The target is a LytTR family transcriptional regulator from Erysipelothrix.

Target sequence: MIRVQLNIRNRNSNIRVKEILVLYQDLFNQPFTVIDSPENVDLMIADCIMKYHDPCKTILIGFDVPSYQCIQSCHHKEQILKAIRKIIDRPKYEPQEITLGKRRVVRIDVGMICVIETRGRRLSIKTATDEYLDTNTISYWQGYLEAWPFLEIYRGVLVNLCQVVTVNKDHVILKNGLKLPVARRRYQEILTKMRYLMKE

Starting minibinder sequence: MDDEEIKIYKAHRDYFMRRARRLGDRAAVRRLKNIYFEAVLEFLEGGSKDVEEFRRILRRYERKVRRVLRRYRRLRRRR

In silico complex, binder last:
């Protein structure tokens, strides 16, 4: 259940936004509940600016403010659907059960995985805070993680592109400070995919 | 989108999402959600002309959905 506050002063815009929320619920099986309080809000849609609006959770209609998801008009149905999804349907927010090796089950937020890399006969799966050892293959993880933006940047090095801060010809630097090698032939692919991710 | 287009969308999506859920793999389910979201966006960005256009879009995206499901099915059998 997603808690939504609507701070939309224009009556017609308010009606259209409610219709778009119903469409989103129908298309994606995502229930919304409209609340009157700004506390514990998952999504805010507004046609005015308030101090308490969290830019990370807010869609502004009729503004152009860089830190917010801004929509020029409530008539742009597809843009509002995109903005809603960008705020509420992020893959990294829920832990998932993942089987390591034969029978060790852990709950990991997949979006927080920084890198999976070969360490001898095993794989190292690193997050910002933890390291897990696994006996599956890189190919297994590439297939499992297909829905997330992971890329093999060097033989045996599978990186989460959402965790990359700096891209150089021979290495990348991650948010956690790790420096990972890059195969020369992969450099342009990394740049292209990073540009596509930032466009979202 | 009108009610007929939503009905066709839901029937198509529910069939394939059920197959993805049977794999017991949230990655497969998430992948299909992304594909169906893109199909809807393409239809809306194209002007939402009629149900026949939406059927053509869904048929094109169905090829991708089937390919993705085969990939996850093979991966599950291996590990």
């Amino acid at each position: 259940m997603i808690r939504v506050q609507l701070n939309i002063r224009n009556r017609n815009s308010n009606i259209r936004v409610k219709e778009i929320l119903v469409l989103y619920q129908d298309l994606f099986n995502q229930p919304f509940t409209v609340i009157d309080s700004p506390e514990n809000v998952d999504l805010m849609i507004a046609d005015c600016i308030m101090k308490y609006h969290d830019p990370c959770k807010t869609i502004l209609i009729g503004f152009d403010v860089p830190s917010y998801q801004c929509i020029q008009s409530c008539h742009h149905k597809e843009q509002i659907l995109k903005a809603i999804r960008k705020i509420i349907d992020r893959p990294k927010y829920e832990p998932q059960e993942i089987t390591l090796g034969k029978r060790r089950v852990v709950r990991i937020d997949v979006g927080m995985i920084c890198v999976i890399e070969t360490r001898g006969r095993r794989l190292s799966i690193k997050t910002a805070t933890d390291e897990y050892l696994d006996t599956n293959t890189i190919s297994y993880w590439q297939g499992y993680l297909e829905a997330w933006p992971f890329l093999e940047i060097y033989r045996g090095v599978l990186v989460n592109l959402c965790q990359v801060v700096t891209v150089n010809k021979d290495h990348v630097i991650l948010k956690n400070g790790l420096k990972l090698p890059v195969a020369r032939r992969r450099y342009q692919e990394i740049l292209t995919k990073m540009r596509y991710l930032m466009k979202e | 989108m009108d009610d007929e287009e939503i009905k066709i969308y839901k029937a198509h999506r529910d069939y394939f999402m059920r197959r993805a859920r049977r794999l017991g793999d949230r990655a497969a389910v998430r992948r299909l959600k992304n594909i169906y979201f893109e199909a809807v966006l393409e239809f809306l960005e194209g002007g939402s002309k009629d149900v026949e256009e939406f059927r053509r879009i869904l048929r094109r995206y169905e090829r991708k959905v089937r390919r993705v499901l085969r990939r996850y099915r093979r991966l599950r059998r291996r590990r």

All structures and binding outcomes here are computed predictions, not measurements.

## Mutant 1

The binder's Phe37, in helix 2, rests against target Phe28, Leu81, Lys82 and Arg85. Is leucine in place of Phe37 expected to be neutral for binding?

Prediction: No, it is detrimental, and the starting design remains the running best. No reliable binding pose emerges, so this design may depend on the larger ring to seat itself.

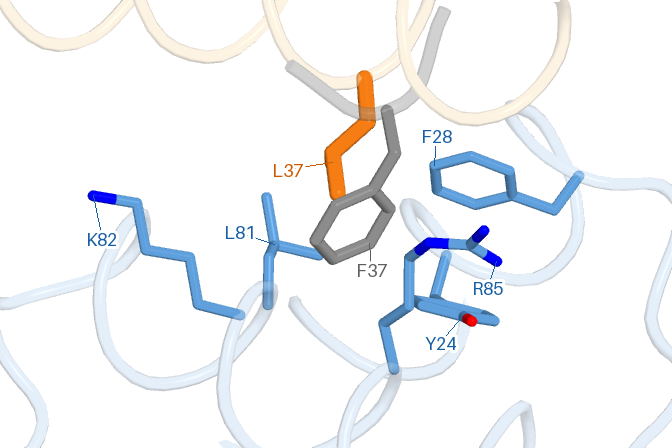
Leucine (orange) in place of binder Phe37 (gray), with target residues including Phe28, Leu81 and Arg85 in blue. These views use one predicted model apiece and draw its polar contacts as dashes; the text counts only contacts that most of the models share.

## Mutant 2

Binder Arg30, in helix 2, touches target Pro91, Ala147 and Trp148. Is a mutant with tyrosine in place of Arg30 likely to gain or lose affinity?

Prediction: Likely neither, and the substitution is set aside. Of those partners, tyrosine keeps only Ala147. Gains elsewhere, such as binder Ile6 meeting target Leu27, may offset the losses.

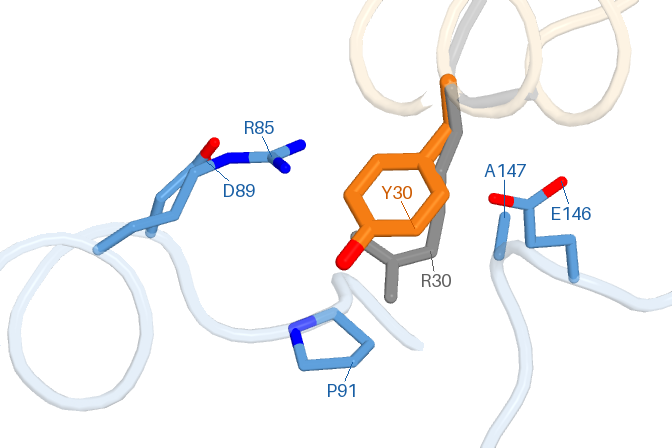
Tyrosine in place of binder Arg30 near target Pro91 and Ala147, with the old binder overlaid on the new pose.

## Mutant 3

Does asparagine in place of Arg30, the same binder residue beside target Pro91, Ala147 and Trp148, reduce predicted affinity?

Prediction: No, it leaves affinity about as it is, and the running best stands. The pose shifts and asparagine finds no lasting partner, suggesting that the arginine contributes little.

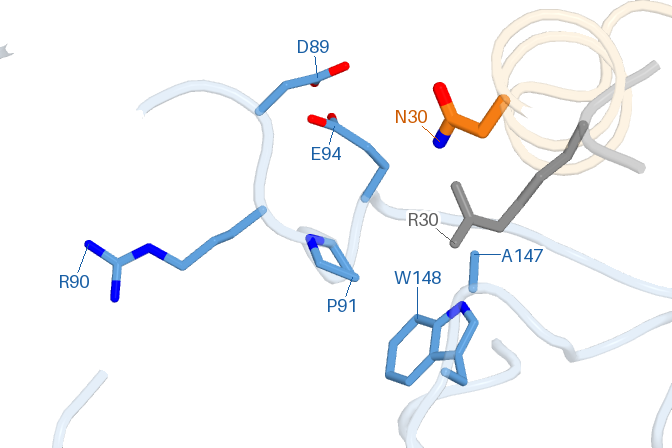
Asparagine in place of binder Arg30, with target Pro91, Ala147 and Trp148.

## Mutant 4

The binder takes leucine in place of Met1, isoleucine in place of both Arg26 and Arg30, and lysine in place of Leu44. Terminal Met1 touches target Leu27; along helix 2, Arg26 meets target Pro95 and Gln96, Arg30 the patch around Ala147, and Leu44 target Glu78. Do these substitutions improve modelled recognition?

Prediction: No, recognition worsens, and none is kept. The binder cannot be placed with confidence, so contacts cannot identify the cause.

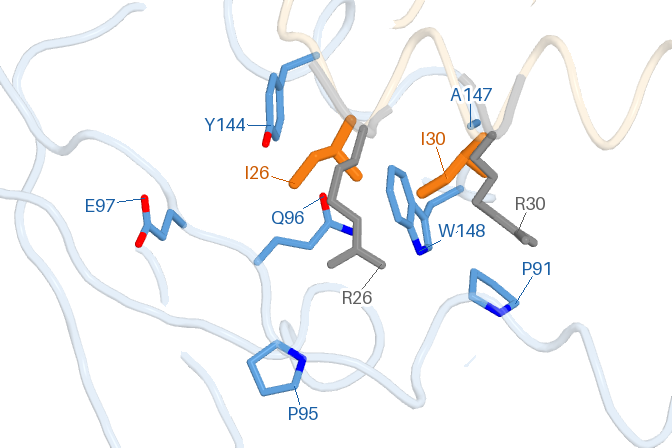
Isoleucines in place of binder Arg26 and Arg30, overlaid on the earlier pose near target Pro95, Gln96 and Trp148.

## Mutant 5

Binder Arg71, in helix 3, forms a salt bridge with target Glu146. Is phenylalanine in place of Arg71 neutral for computed binding?

Prediction: No, it is beneficial, and this mutant becomes the running best. The ring lies against target Tyr140 and Tyr144. Covering these aromatic side chains probably repays the loss of the salt bridge.

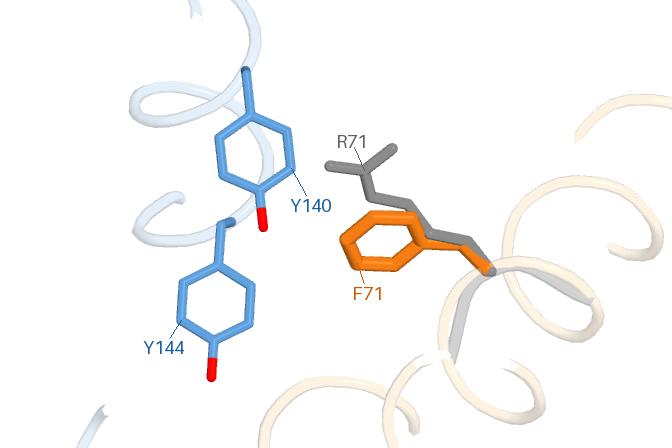
Phenylalanine in place of binder Arg71 beside target Tyr140 and Tyr144, with the old binder overlaid on the new pose.

## Mutant 6

This mutant has phenylalanine in place of both Tyr9 and Tyr72, tyrosine in place of Arg30, and isoleucine in place of Leu41, spanning all three binder helices. In the running best, Tyr9 touches target Leu27 and hydrogen-bonds to its backbone, while Tyr72 meets target Tyr144. Arg30 contacts target Asp89 and Ala147, and Leu41 target Glu78 and Lys82. Is affinity likely to rise or fall?

Prediction: It is likely to rise greatly, and all four substitutions carry forward. Ile41 adds target Leu81, Tyr30 rests on target Glu146 and Ala147, Phe72 keeps its partner, and Phe9 has no stable contact. Better nonpolar packing may explain the gain, but no single substitution can be credited.

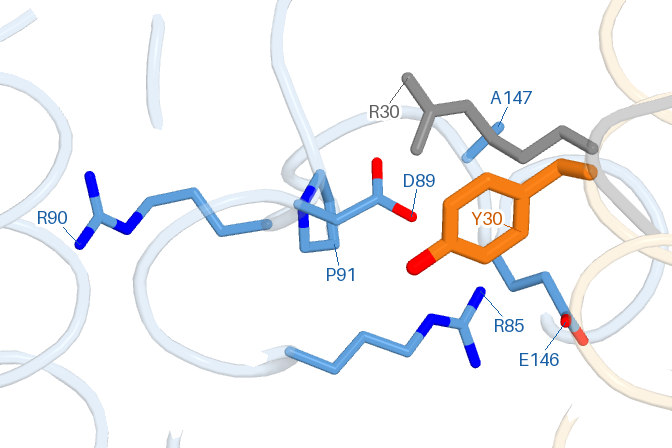
Tyrosine in place of binder Arg30, with target Asp89, Glu146 and Ala147.

## Mutant 7

The binder receives phenylalanine in place of both Asp25 and Tyr36, asparagine in place of Arg26, and glutamine in place of Ala27. Loop residue Asp25 hydrogen-bonds to target Gln96 and Tyr144, and Ala27 touches the latter. Arg26 pairs with target Glu94 and reaches Gln96, Ala147 and Trp148; Tyr36 meets target Leu27 and Phe28. Does this set reduce predicted affinity?

Prediction: Yes, it does, and the set is dropped. Asn26 retains only target Glu94, without the salt bridge, Gln27 touches target Ala147, and neither phenylalanine keeps the earlier hydrogen bonds. The lost polar contacts are a plausible cause.

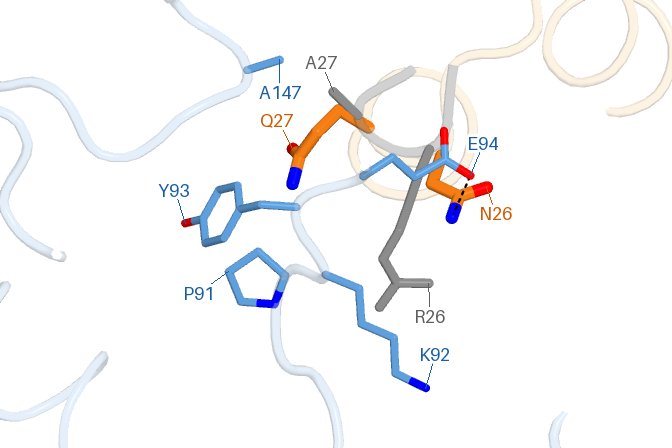
Asparagine and glutamine in place of binder Arg26 and Ala27 near target Glu94 and Ala147, with the old binder overlaid on the new pose.

## Mutant 8

The binder substitutions are aspartate in place of Gly24, lysine in place of Arg31, isoleucine in place of Lys33, and methionine in place of Leu75. Gly24, in a loop, grazes target Gln96, and Leu75, in helix 3, touches target Tyr144. From helix 2, Arg31 and Lys33 form salt bridges with target Glu146 and Asp89, respectively. Is recognition expected to improve?

Prediction: No, it worsens sharply, and the running best stands. No dependable pose is found. Removing a positive charge and adding a negative one near acidic target residues may contribute.

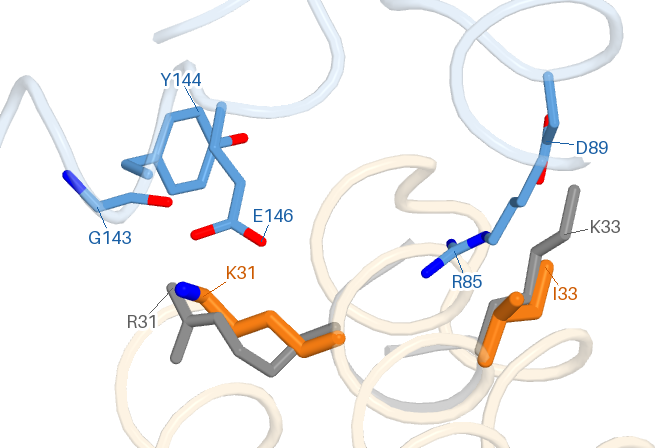
Lysine and isoleucine in place of binder Arg31 and Lys33, overlaid on the earlier pose near target Asp89 and Glu146.

## Mutant 9

The binder has serine in place of Asp25, leucine in place of Arg26, aspartate in place of Tyr30, and arginine in place of Lys33. The old residues' target partners include, in order, Gln96, Glu94, Glu146 and Asp89. Is the combination neutral for modelled binding?

Prediction: No, it is highly detrimental and is discarded. The binder shifts, Ser25 and Leu26 hold no steady contacts, and Asp30 only brushes the target. Arg33 still pairs with target Asp89 but approaches the target's positive Arg85. Lost anchoring and repulsion may both matter.

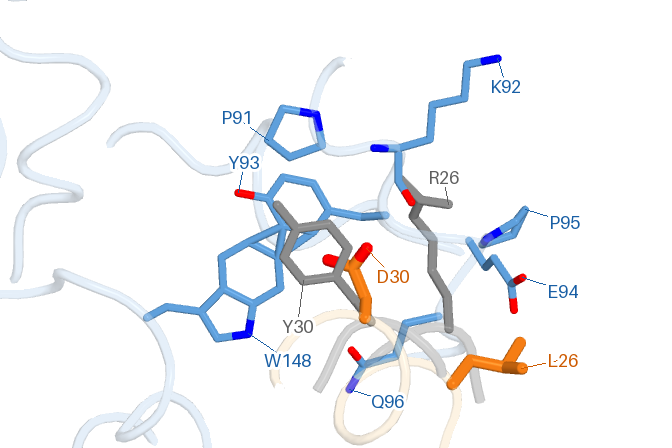
Leucine and aspartate in place of binder Arg26 and Tyr30, with target Lys92, Tyr93 and Glu94.

## Mutant 10

Binder Lys10, in helix 1, hydrogen-bonds to the backbone of target Asp26. Is a mutant with tryptophan in place of Lys10 likely to gain or lose affinity?

Prediction: It is likely to lose affinity, so lysine stays. Tryptophan keeps the bond and adds packing, but binder Arg26 loses hydrogen bonds to target Gln96 and Ala147. Accommodating the bulky ring may disturb that distant patch.

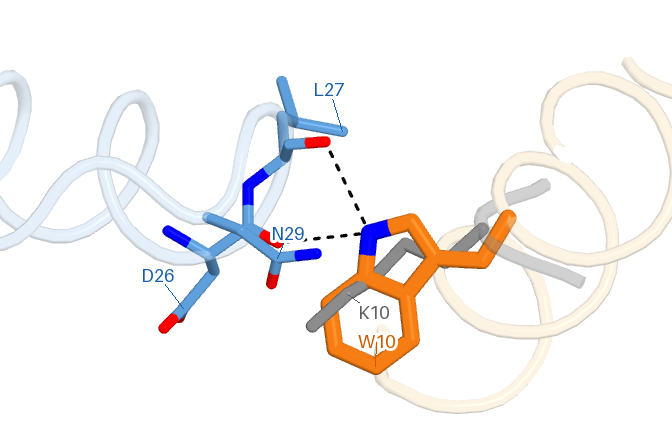
Tryptophan in place of binder Lys10, with target Asp26, Leu27 and Asn29.

## Mutant 11

Binder Arg13, in helix 1, hydrogen-bonds to the backbone of target Leu27. Does tyrosine in place of Arg13 reduce computed affinity?

Prediction: No, it raises it, giving a new running best. Tyrosine settles against target Phe28, which binder Tyr36 releases. Binder Met1 and Ile6 now reach target Leu23, and Phe9 reaches target Leu27. Helix 1 seems to fit this hydrophobic surface more closely.

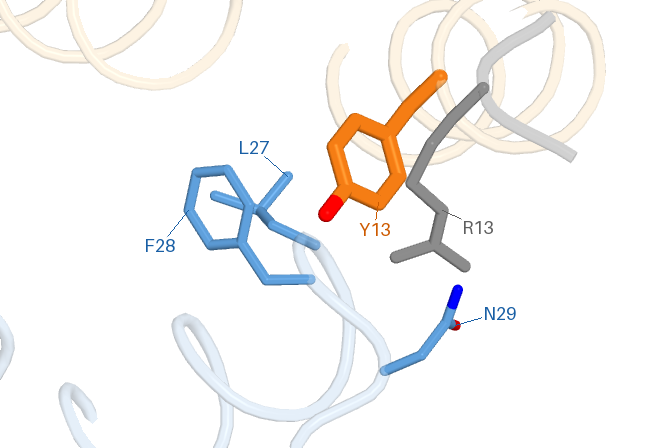
Tyrosine in place of binder Arg13, with target Leu27, Phe28 and Asn29.

## Mutant 12

The binder takes valine in place of Lys10, glutamine in place of Tyr13, tryptophan in place of Arg26, and leucine in place of Phe72. The old residues' target partners include, respectively, Asp26, Phe28, Glu94 and Tyr144. Does this set improve predicted recognition?

Prediction: No, recognition is far worse, and nothing carries forward. In a shifted pose, Val10 meets target Leu27 and Gln13 hardly reaches it. Trp26 extends to target Leu161, Lys193 and Leu197, and Leu72 moves to target Tyr196. This new packing apparently cannot replace the salt bridge and aromatic contacts.

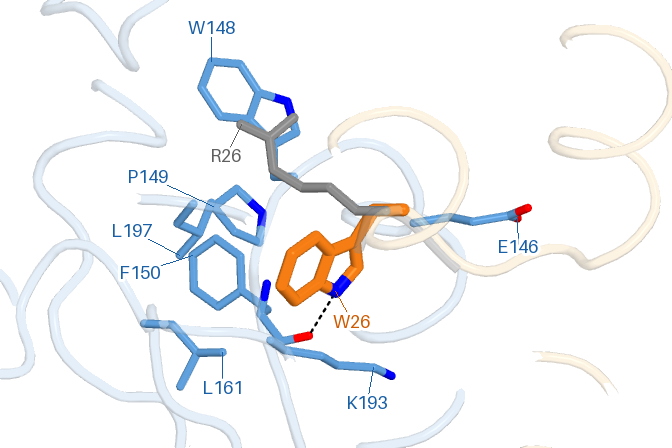
Tryptophan in place of binder Arg26 near target Trp148, Leu161 and Leu197, with the old binder overlaid on the new pose.

## Mutant 13

Binder Met1 now lies against target Leu23 and Leu27. Is tryptophan in place of Met1 expected to be neutral for binding?

Prediction: No, it is detrimental, so methionine stays. Tryptophan touches the same leucines, while contacts elsewhere are both gained and lost. They offer no clear explanation.

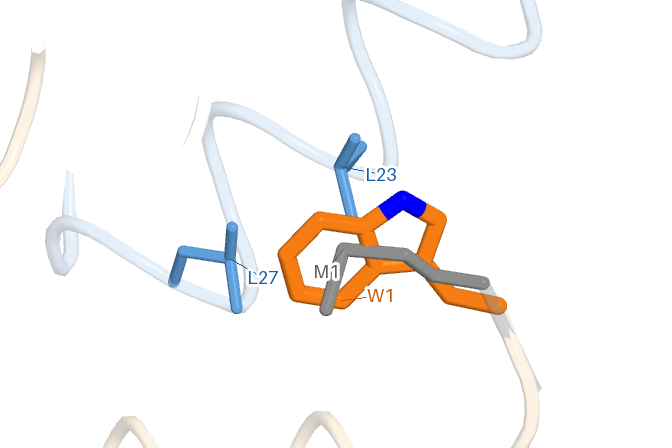
Tryptophan in place of binder Met1, with target Leu23 and Leu27.

## Mutant 14

Binder helix 2 receives phenylalanine in place of Tyr30, lysine in place of Arg31, leucine in place of Phe37, and asparagine in place of Ile41. Tyr30 and Arg31 both contact target Glu146, while Phe37 and Ile41 share target Leu81 and Lys82. Is affinity likely to rise or fall?

Prediction: Likely neither, and the running best is retained. Phe30 keeps its packing but loses a hydrogen bond to target Asp89, and Lys31 preserves the salt bridge. Leu37 and Asn41 both lose target Leu81. Leu37, harmful in the starting design, may be cushioned by the improved interface or the accompanying substitutions.

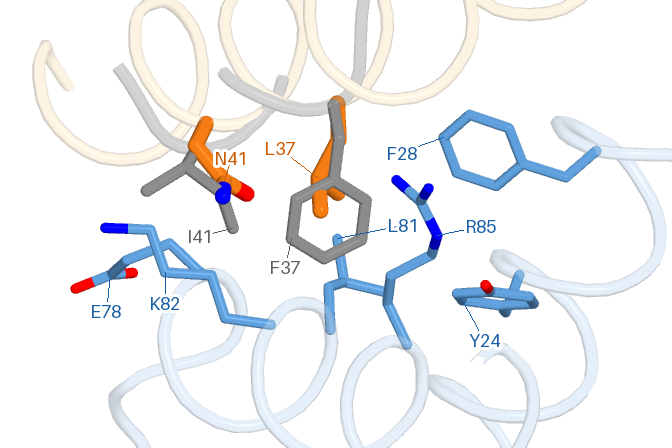
Leucine and asparagine in place of binder Phe37 and Ile41, with target Phe28, Glu78, Leu81 and Lys82.

## Mutant 15

Binder Phe9, in helix 1, now rests on target Leu27 and Phe28. Does arginine in place of Phe9 reduce modelled affinity?

Prediction: Yes, greatly, so phenylalanine stays. Arginine keeps target Leu27 but loses Phe28, and binder Lys10 loses its hydrogen bond to target Asp26. A charged group probably suits this hydrophobic patch poorly.

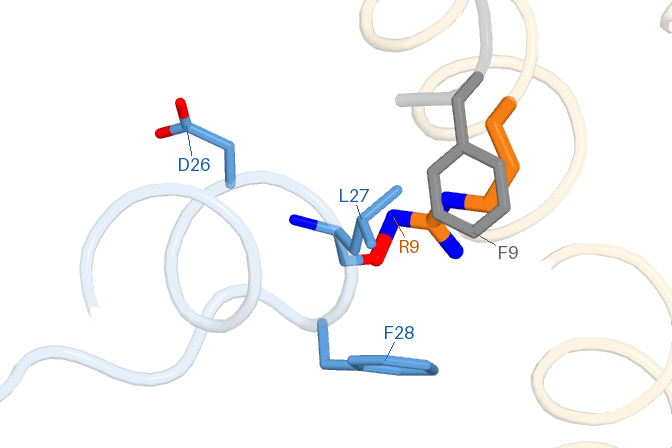
Arginine in place of binder Phe9, with target Asp26, Leu27 and Phe28.

## Mutant 16

Binder Tyr30 hydrogen-bonds to the backbone of target Asp89 and lies against target Glu146 and Ala147. Does glutamate in place of Tyr30 improve predicted recognition?

Prediction: No, recognition worsens, and tyrosine stays. Glutamate loses those contacts and sits near the target's negative Asp89. Since asparagine is tolerated here in the starting design without steady contacts, repulsion seems the likelier cause.

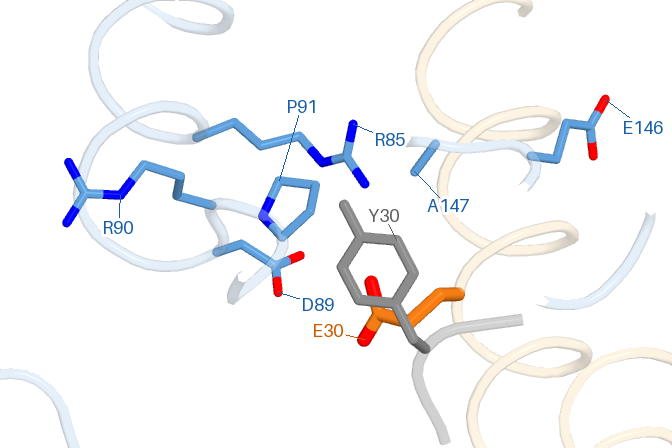
Glutamate in place of binder Tyr30, with target Asp89, Glu146 and Ala147.

## What the predictions favor

The overall best is mutant 11: MDDEEIKIFKAHYDYFMRRARRLGDRAAVYRLKNIYFEAVIEFLEGGSKDVEEFRRILRRYERKVRRVLRFFRRLRRRR

It carries Phe9, Tyr13, Tyr30, Ile41, Phe71 and Phe72, has a confidently modelled interface, and is predicted to bind far better than the starting design.

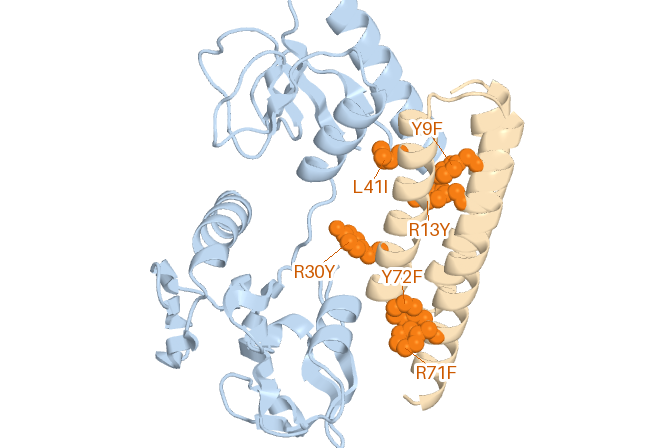
The final complex, with the target pale blue, the binder pale orange and the substituted side chains as orange spheres.

The predictions favor two hydrophobic contact regions. In one, aromatic residues at binder positions 9 and 13 cover target Leu27 and Phe28, while binder Phe37 and Ile41 extend the packing to target Leu81, although that pair can vary in some combinations. In the other, phenylalanines at binder positions 71 and 72 meet target Tyr140 and Tyr144.

They also favor positive side chains at binder positions 26, 31 and 33, opposite target Glu94, Glu146 and Asp89, and a hydrogen-bonding residue at 25, though this evidence comes from combined substitutions. Binder position 30 accepts several side chains but disfavors acidic ones. The other changes to avoid, on these predictions, are arginine at 9, tryptophan at 1 or 10, and combinations that give up the polar contacts of binder Arg26.